# Side-chain swaps in a nanobody against CheR

The target is CheR from Pseudomonadota, the methyltransferase that modifies bacterial chemotaxis receptors. The site considered here spans several strands and their neighbouring loops, and it mixes nonpolar side chains with charged ones. The binder is a nanobody of 123 residues.

Target sequence, which may be a single domain of the protein: MPEYKIKHLRGYSNPLRIWSAASSSGEEAYSLAMVCDDVLGTMEWEILGSDINSSILDKARLGLYEMSRIEGIPQAYLKRYCLKGIGSHSGQLLVDASLRNKVFFMRLNLNDYLPDLGGFDIIFLRNVLIYFEMATKQKVVSRVLKRLNPGGWFFVSHSESLNGIQHDLVQQAPAVYRKEAAA

Starting nanobody: QVQLVESGGGVVQPGRSLRLSCAASGFAFELFYMGWYRQAPGKQRELVASINNGGTTINYADSVKGRFTISRDNSKNTMYLQMNSLKPEDTAVYYCARAPGFIALPGGSYAYWGQGTQVTVSS

Structure prediction before any mutation:
Amino acid sequence: MPEYKIKHLRGYSNPLRIWSAASSSGEEAYSLAMVCDDVLGTMEWEILGSDINSSILDKARLGLYEMSRIEGIPQAYLKRYCLKGIGSHSGQLLVDASLRNKVFFMRLNLNDYLPDLGGFDIIFLRNVLIYFEMATKQKVVSRVLKRLNPGGWFFVSHSESLNGIQHDLVQQAPAVYRKEAAA
Amino acid sequence: QVQLVESGGGVVQPGRSLRLSCAASGFAFELFYMGWYRQAPGKQRELVASINNGGTTINYADSVKGRFTISRDNSKNTMYLQMNSLKPEDTAVYYCARAPGFIALPGGSYAYWGQGTQVTVSS
Repeated sequence: MPEYKIKHLRGYSNPLRIWSAASSSGEEAYSLAMVCDDVLGTMEWEILGSDINSSILDKARLGLYEMSRIEGIPQAYLKRYCLKGIGSHSGQLLVDASLRNKVFFMRLNLNDYLPDLGGFDIIFLRNVLIYFEMATKQKVVSRVLKRLNPGGWFFVSHSESLNGIQHDLVQQAPAVYRKEAAA
Repeated sequence: QVQLVESGGGVVQPGRSLRLSCAASGFAFELFYMGWYRQAPGKQRELVASINNGGTTINYADSVKGRFTISRDNSKNTMYLQMNSLKPEDTAVYYCARAPGFIALPGGSYAYWGQGTQVTVSS
């Protein structure tokens, strides 16, 4: 989890805006929400989760998950931010309403022109670039990066890179990039 | 380019009504939290009313509750402020404001402003 990066976000926008650009059923977006609530105190934040699949976004909005599908979330976060299911929901977890209310899910096709979503301080484009040919990767990355604020952070999955793609970001670590602050 | 254009201001007598409109363009209006602010001469700009993207969460300043109604029509990219029972203390420039994001946060400030429309309530 990028907990360290979120904790050290000085001089960023208010609210802090994070985009999970291939959010699927929402596990990434809610994991980020837990980190934000834990480390940001009274600082305002919001998360956009987007996917091309409307049905998966309906599941994401519910915030209801099988416990077996919630890997990598610390037990303390599960206890603090989730309600354990009982009866017909045994074996499931429900993300607390206070977090669900700060995550907005919408359908977006990254291979099309995007509406004006405003600027984001952190963008995750994970586990999606592998499905595109290089020319399409270039277009998708360029469109997404127009929404990255100066000084912002851009994440791909560890199995992905921006090699062969034109961009103005500075690589900070494998799969981790930063847009320089405004001059 | 984000544009917010207010209209509907004017000079009216106390007790009368005005309806302000904010025409929005250059962004996905239906996604953003919106609000009305006002600034009287010599005063700080203050929040009058706010409305979320779906119109289900609405807030008013105490000084206007029961007299003003905020609304929006996402199909027309327009936000409104119906101002009834106007008082001289409502005299101000009224500004349409767009939040920087989709979800209103307590105590947040709006990032994008219109030019304002003057409302003057005098006998």

Residues are numbered sequentially along each chain, not by an antibody scheme. All structures and binding outcomes described here come from computation, and none has been measured.

At the start, the binder's CDR1 loop lies against target M106, P115, D116 and L117, while its CDR3 loop meets target P15, E44, E46, L48 and F104. A script chooses the swaps. Each variant is built from, and compared with, the best design so far, called the reference.

## F to R at position 27 and F to I at position 102

Binder F27 rests against target D116. Binder F102 lies on target L48 and F104 and makes a backbone hydrogen bond to E46. With arginine and isoleucine in their places, the variant is predicted to be a worse binder than the reference. It has no reliable pose, and the effects of removing the two rings cannot be separated.

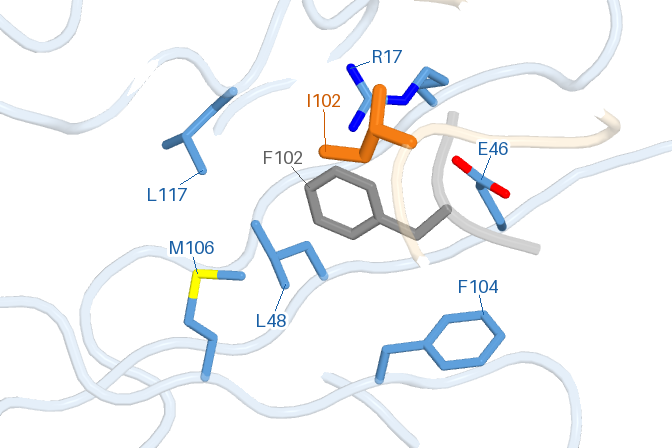
F to I at position 102, with the old side chain in gray, the new one in orange, and target R17, E46, L48, F104, M106 and L117 in blue. Only one of the repeated predictions is pictured each time, with dashes for its possible hydrogen bonds; the text follows the consensus of the predictions, so the two can differ.

## G to E at position 101

Binder G101, in CDR3, only grazes target R17 and E46. Glutamate here reduces predicted binding. Its contacts are uncertain, but a larger, negative side chain may crowd the loop or be repelled by target E46.

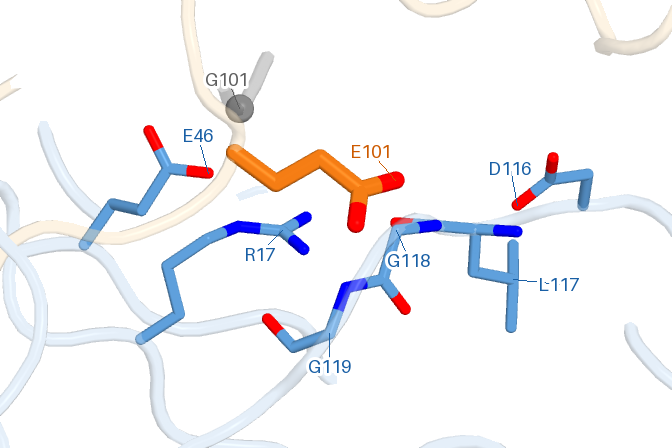
G to E at position 101, laid onto the reference pose, with target R17, E46, D116 and L117.

## G to R at position 54

Binder G54, in CDR2, has no consistent contact with the target. The arginine variant is expected to bind more avidly than the reference, and it becomes the new reference. R54 makes no consistent contact either, so the contacts do not explain the gain.

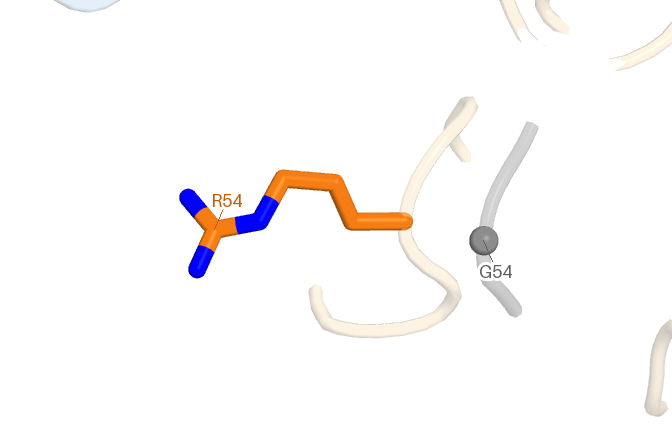
G to R at position 54, with no target residue near enough to be drawn.

## G to K at position 26 and P to K at position 106

Lysines replace binder G26, which brushes target D116, and binder P106, which sits against target E44. Predicted affinity for the target worsens sharply. K26 still only brushes D116, K106 finds no lasting partner, and binder I103 loses its contact with target P15. The losses lie in CDR3, which casts suspicion on the proline swap without isolating it.

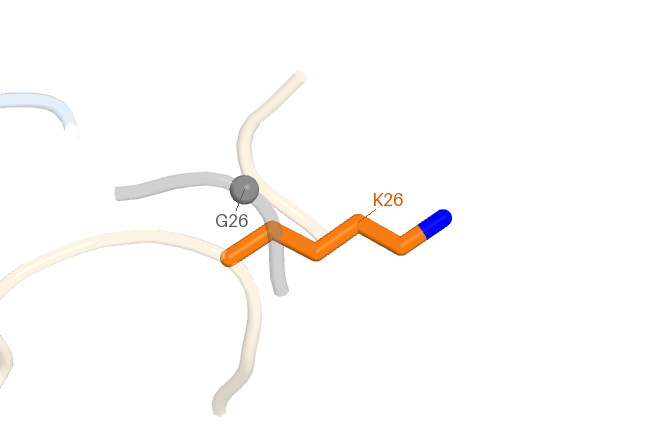
G to K at position 26, with no target residue within drawing range.

## P to R at position 106

This time binder P106, the neighbour of target E44, is replaced alone. Arginine seems to hurt modelled binding badly, and no dependable pose emerges. A positive charge beside glutamate looks attractive, but proline restricts the backbone, and the loop shape it supports may matter more.

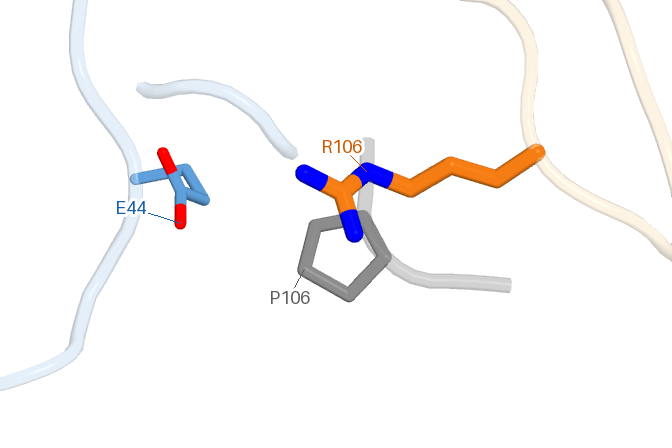
P to R at position 106, laid onto the reference pose, with target E44.

## F to D at position 102 and L to N at position 105

In the current reference, binder F102 contacts target R17, E46, L48 and F104, while binder L105 covers target N14, P15 and E44. The variant with aspartate and asparagine is computed to be a far worse binder. It cannot be placed with confidence. Both swaps trade nonpolar surface for groups that favor water, so either could be responsible.

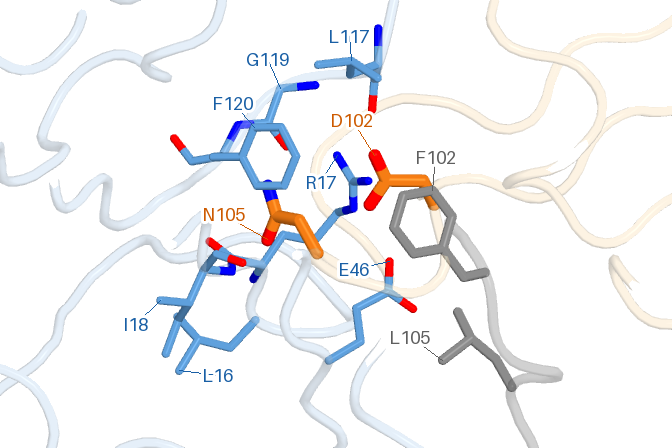
F to D at position 102 and L to N at position 105, laid onto the reference pose, with target R17, E46 and L117.

## F to E at position 102

Here only binder F102 changes, giving up the ring that lies among target R17, E46, L48 and F104. Glutamate greatly reduces predicted binding and leaves the pose unresolved. The likely cost is twofold: nonpolar packing disappears, and a negative charge arrives near target E46.

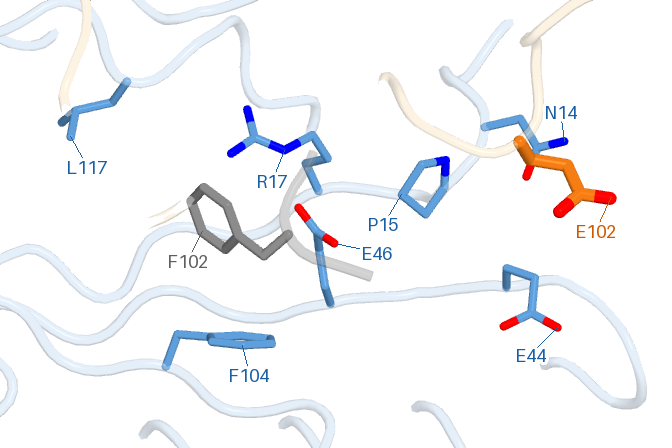
F to E at position 102, laid onto the reference pose, with target R17, E44, E46 and F104.

## F to K at position 27

Lysine replaces binder F27, which leans on target D116. This variant is expected to bind about as well as the reference, and it is not carried forward.

K27 lightly touches target M106 and P115 and forms no salt bridge with D116. Binder V2 gains contact with D116, while binder A28 loses its backbone hydrogen bond to that residue and binder F102 loses contact with target R17. These shifts may roughly cancel, and the ring at position 27 appears dispensable.

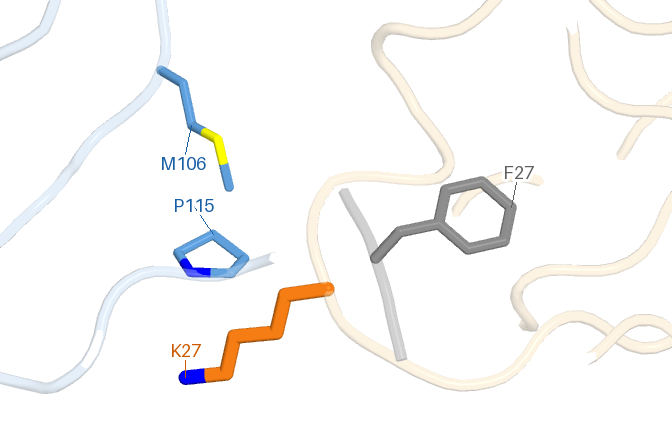
F to K at position 27, with the old binder laid onto the new pose beside target M106 and P115.

## G to Y at position 101 and F to H at position 102

Binder G101 skims target R17 and E46, and binder F102 presses against both, as well as L48 and F104. With tyrosine and histidine, computed affinity falls steeply. No trustworthy pose results. Tyrosine may be too bulky, or histidine too polar to stand in for phenylalanine, and this pair cannot distinguish the two.

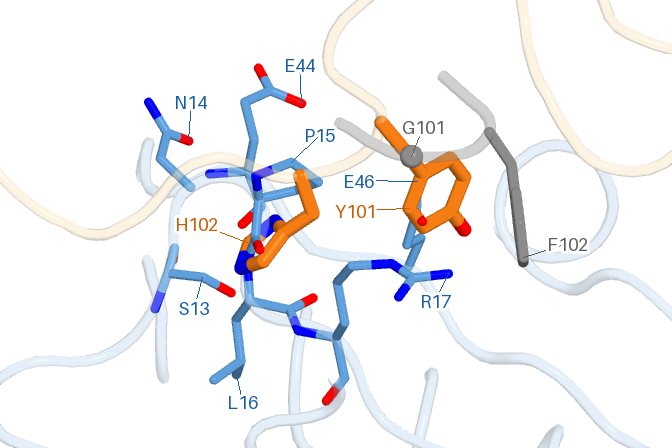
G to Y at position 101 and F to H at position 102, laid onto the reference pose, with target P15, R17, E44 and E46.

## I to R at position 103 and L to W at position 105

Binder I103 touches target P15, E46 and F104 and makes a backbone hydrogen bond to E46. Binder L105 meets target N14, P15 and E44. Together, arginine and tryptophan seem to hurt predicted binding severely. The new contacts are uncertain, but either larger side chain could disturb the fit around target P15.

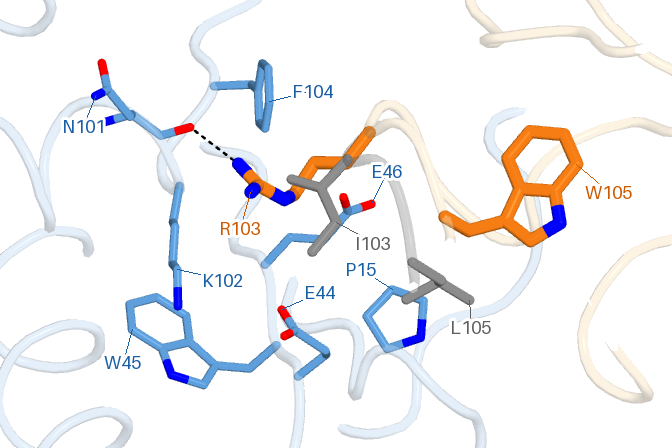
I to R at position 103 and L to W at position 105, with target P15, E44, E46 and F104.

## E to F at position 30

Binder E30, in CDR1, lies against target M106. The phenylalanine variant is predicted to be a much worse binder than the reference. Aromatic rings often pair well with methionine, and without a reliable pose the contacts offer no explanation.

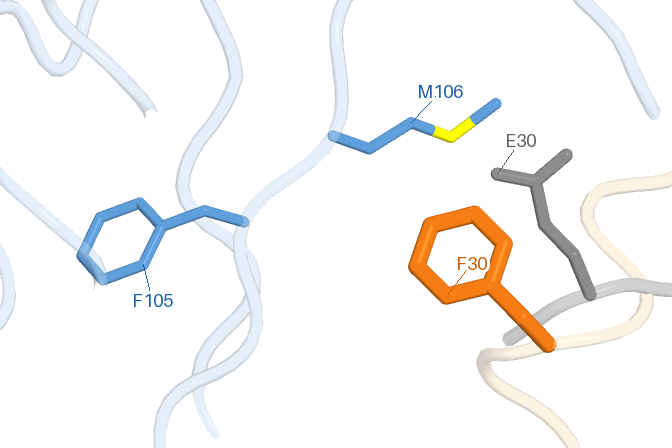
E to F at position 30, with target F105 and M106.

## I to L at position 103

Binder I103, which contacts target P15, E46 and F104, becomes its isomer leucine. The swap strongly reduces modelled binding, and the variant has no well-defined pose. Size and nonpolar character are conserved, so shape is the likely cause. Isoleucine branches next to the backbone, which may suit both the local packing and the conformation that hydrogen-bonds to target E46.

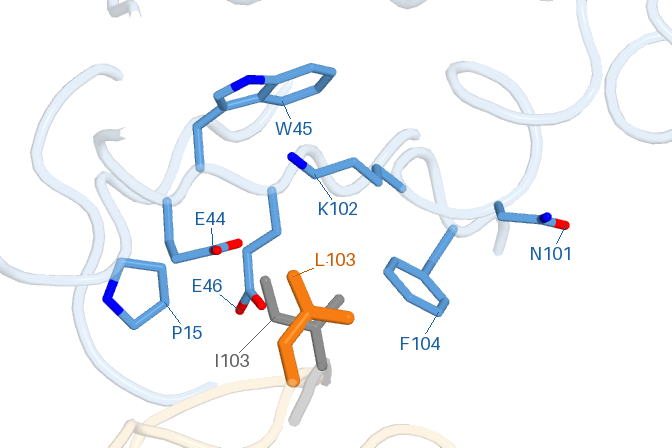
I to L at position 103, with target P15, E44, W45, E46 and F104.

## F to E at position 27 and I to H at position 103

Binder F27 adjoins target D116, and binder I103 adjoins target P15, E46 and F104. With glutamate and histidine, the variant is expected to bind far less avidly than the reference. Its placement is uncertain. Repulsion from target D116 and loss of the isoleucine's fit are both plausible contributors.

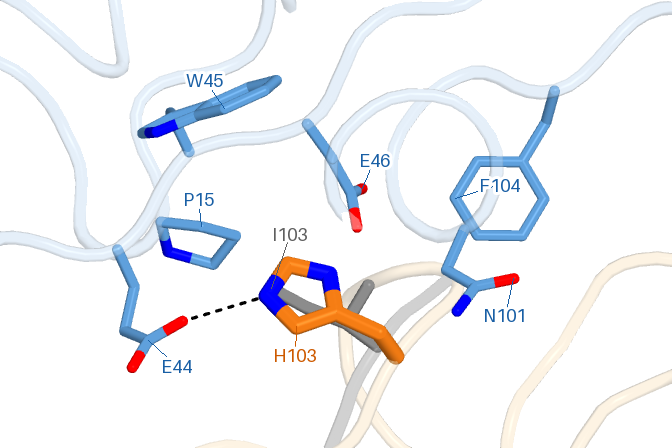
I to H at position 103, with target P15, E44, E46 and F104.

## F to M at position 27 and G to S at position 101

Methionine replaces binder F27 beside target D116, and serine replaces binder G101, which only just reaches target R17 and E46. Predicted affinity improves, and this variant, still carrying R54, becomes the reference.

S101 packs against target P15, while M27 merely grazes target P115 and D116. Target D116 gains contact with binder V2, a backbone-to-backbone hydrogen bond with binder G26 and a salt bridge with binder R98. Flexible methionine may let these groups close in while serine adds a contact without much bulk, but neither swap can be credited alone.

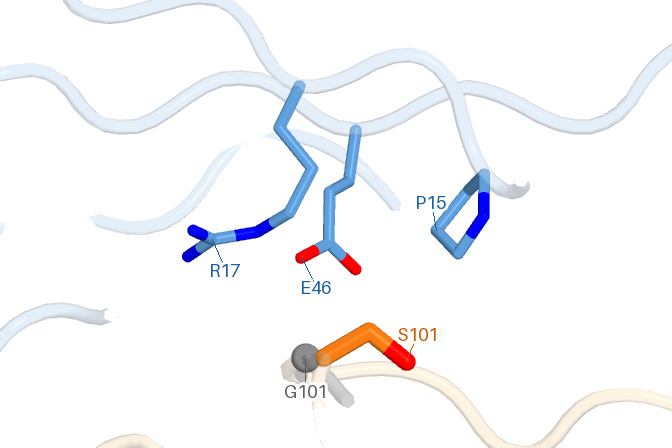
G to S at position 101, with target P15, R17 and E46.

## M to N at position 27

Binder M27 has only light contact with target P115 and D116. Asparagine seems to hurt computed binding greatly.

N27 still brushes D116, but binder V2 and G26 lose their interactions with that residue, and binder A28 leaves target P115. New contacts from binder I103 to target E44 and K102 apparently do not compensate. Position 27 probably helps to arrange its neighbours, a job that a short polar side chain may do poorly.

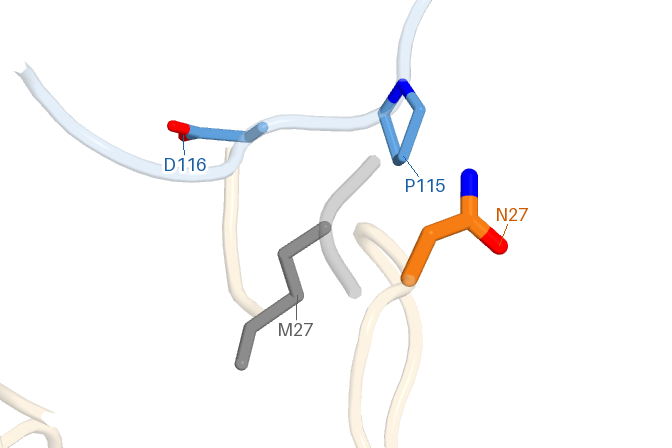
M to N at position 27, with target P115 and D116.

## T to I at position 57 and I to L at position 103

Binder T57, in CDR2, has no regular target contact. Binder I103 rests on target P15 and F104, with its backbone bonded to E46. The double variant is modelled as a far worse binder than the reference.

I57 also lacks a partner. L103 keeps the hydrogen bond but packs against target K102 instead, and binder L105 loses target N14, P15 and E44. Leucine alone has already fared badly, so it is the likelier cause, perhaps by displacing the adjoining loop.

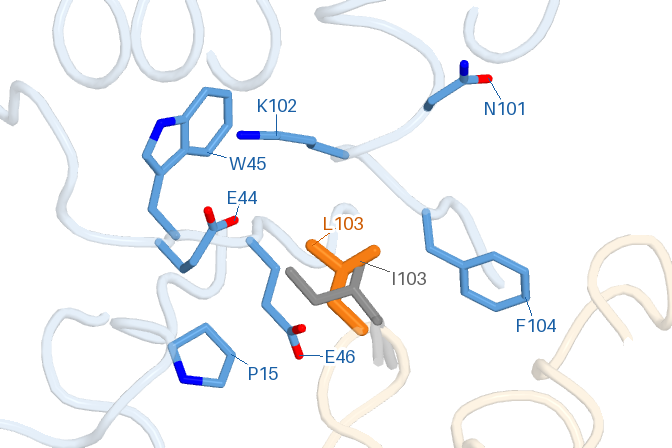
I to L at position 103, with target P15, E44, E46, K102 and F104.

## G to N at position 26 and M to E at position 27

Binder G26 shares a backbone hydrogen bond with target D116, and binder M27 skims target P115 and D116. Asparagine and glutamate together sharply reduce predicted binding.

N26 packs against D116 and hydrogen-bonds to its backbone, while E27 grazes target M106 and P115. However, D116 loses its salt bridge with binder R98 and its backbone bond with binder A28, and binder F102 parts from target R17. An added negative charge near D116 may upset this network, although the loss of glycine could also contribute.

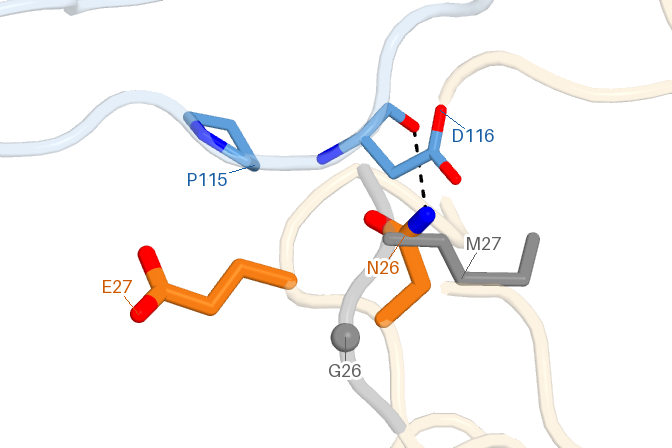
G to N at position 26 and M to E at position 27, with target P115 and D116.

## F to N at position 102

Binder F102 sits among target R17, E46, L48 and F104. The asparagine variant is expected to bind much less avidly than the reference, and it yields no convincing pose. Because asparagine is neutral, losing the large nonpolar ring appears costly even without charge repulsion.

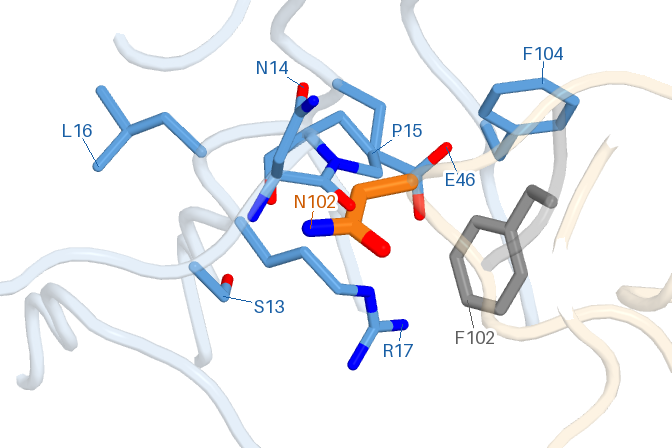
F to N at position 102, laid onto the reference pose, with target P15, R17, E46 and F104.

## The final design

The best design carries G to R at position 54, F to M at position 27 and G to S at position 101. It is predicted to bind far better than the starting nanobody, and its interface is modelled with moderate confidence.

Final nanobody: QVQLVESGGGVVQPGRSLRLSCAASGMAFELFYMGWYRQAPGKQRELVASINNRGTTINYADSVKGRFTISRDNSKNTMYLQMNSLKPEDTAVYYCARAPSFIALPGGSYAYWGQGTQVTVSS

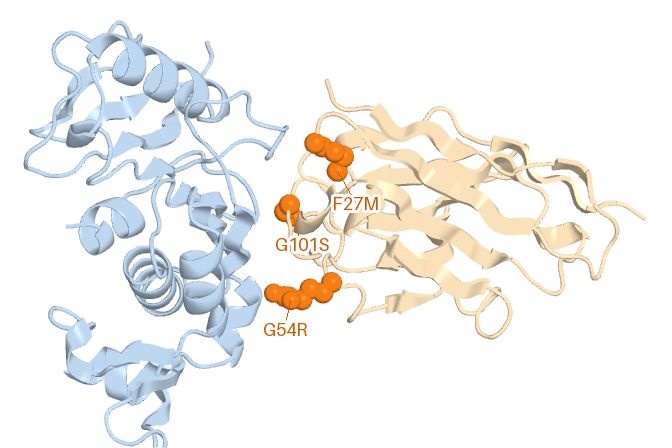
The whole final complex, with the target in pale blue, the binder in pale orange and the side chains that differ from the start as orange spheres.

## What this target wants from a binder

The predictions favor a CDR3 that hydrogen-bonds through its backbone to target E46 and surrounds those bonds with well-fitted nonpolar side chains. That means phenylalanine at binder position 102, against target R17, L48 and F104, and isoleucine at 103, against target P15 and F104. They also favor keeping binder P106 and L105, although the leucine is only ever changed alongside another residue. Position 101 appears to suit a small side chain such as serine.

A second anchor is target D116, held by the backbones of binder G26 and A28, by packing from V2 and by a salt bridge from R98. Nearby, binder L31 and F32 cover target M106 and L117. Position 27 accommodates methionine, phenylalanine or lysine, all of which have a substantial nonpolar portion. The predictions also favor binder E30 and R54, for reasons the contacts do not reveal.

They disfavor acidic or small polar residues at binder position 102, glutamate at 101, asparagine at 27, phenylalanine at 30 and even leucine at 103. Adding a positive charge near the target's acidic residues, at position 27 or 106, brings no predicted gain, which suggests that loop shape matters more here than simple charge matching.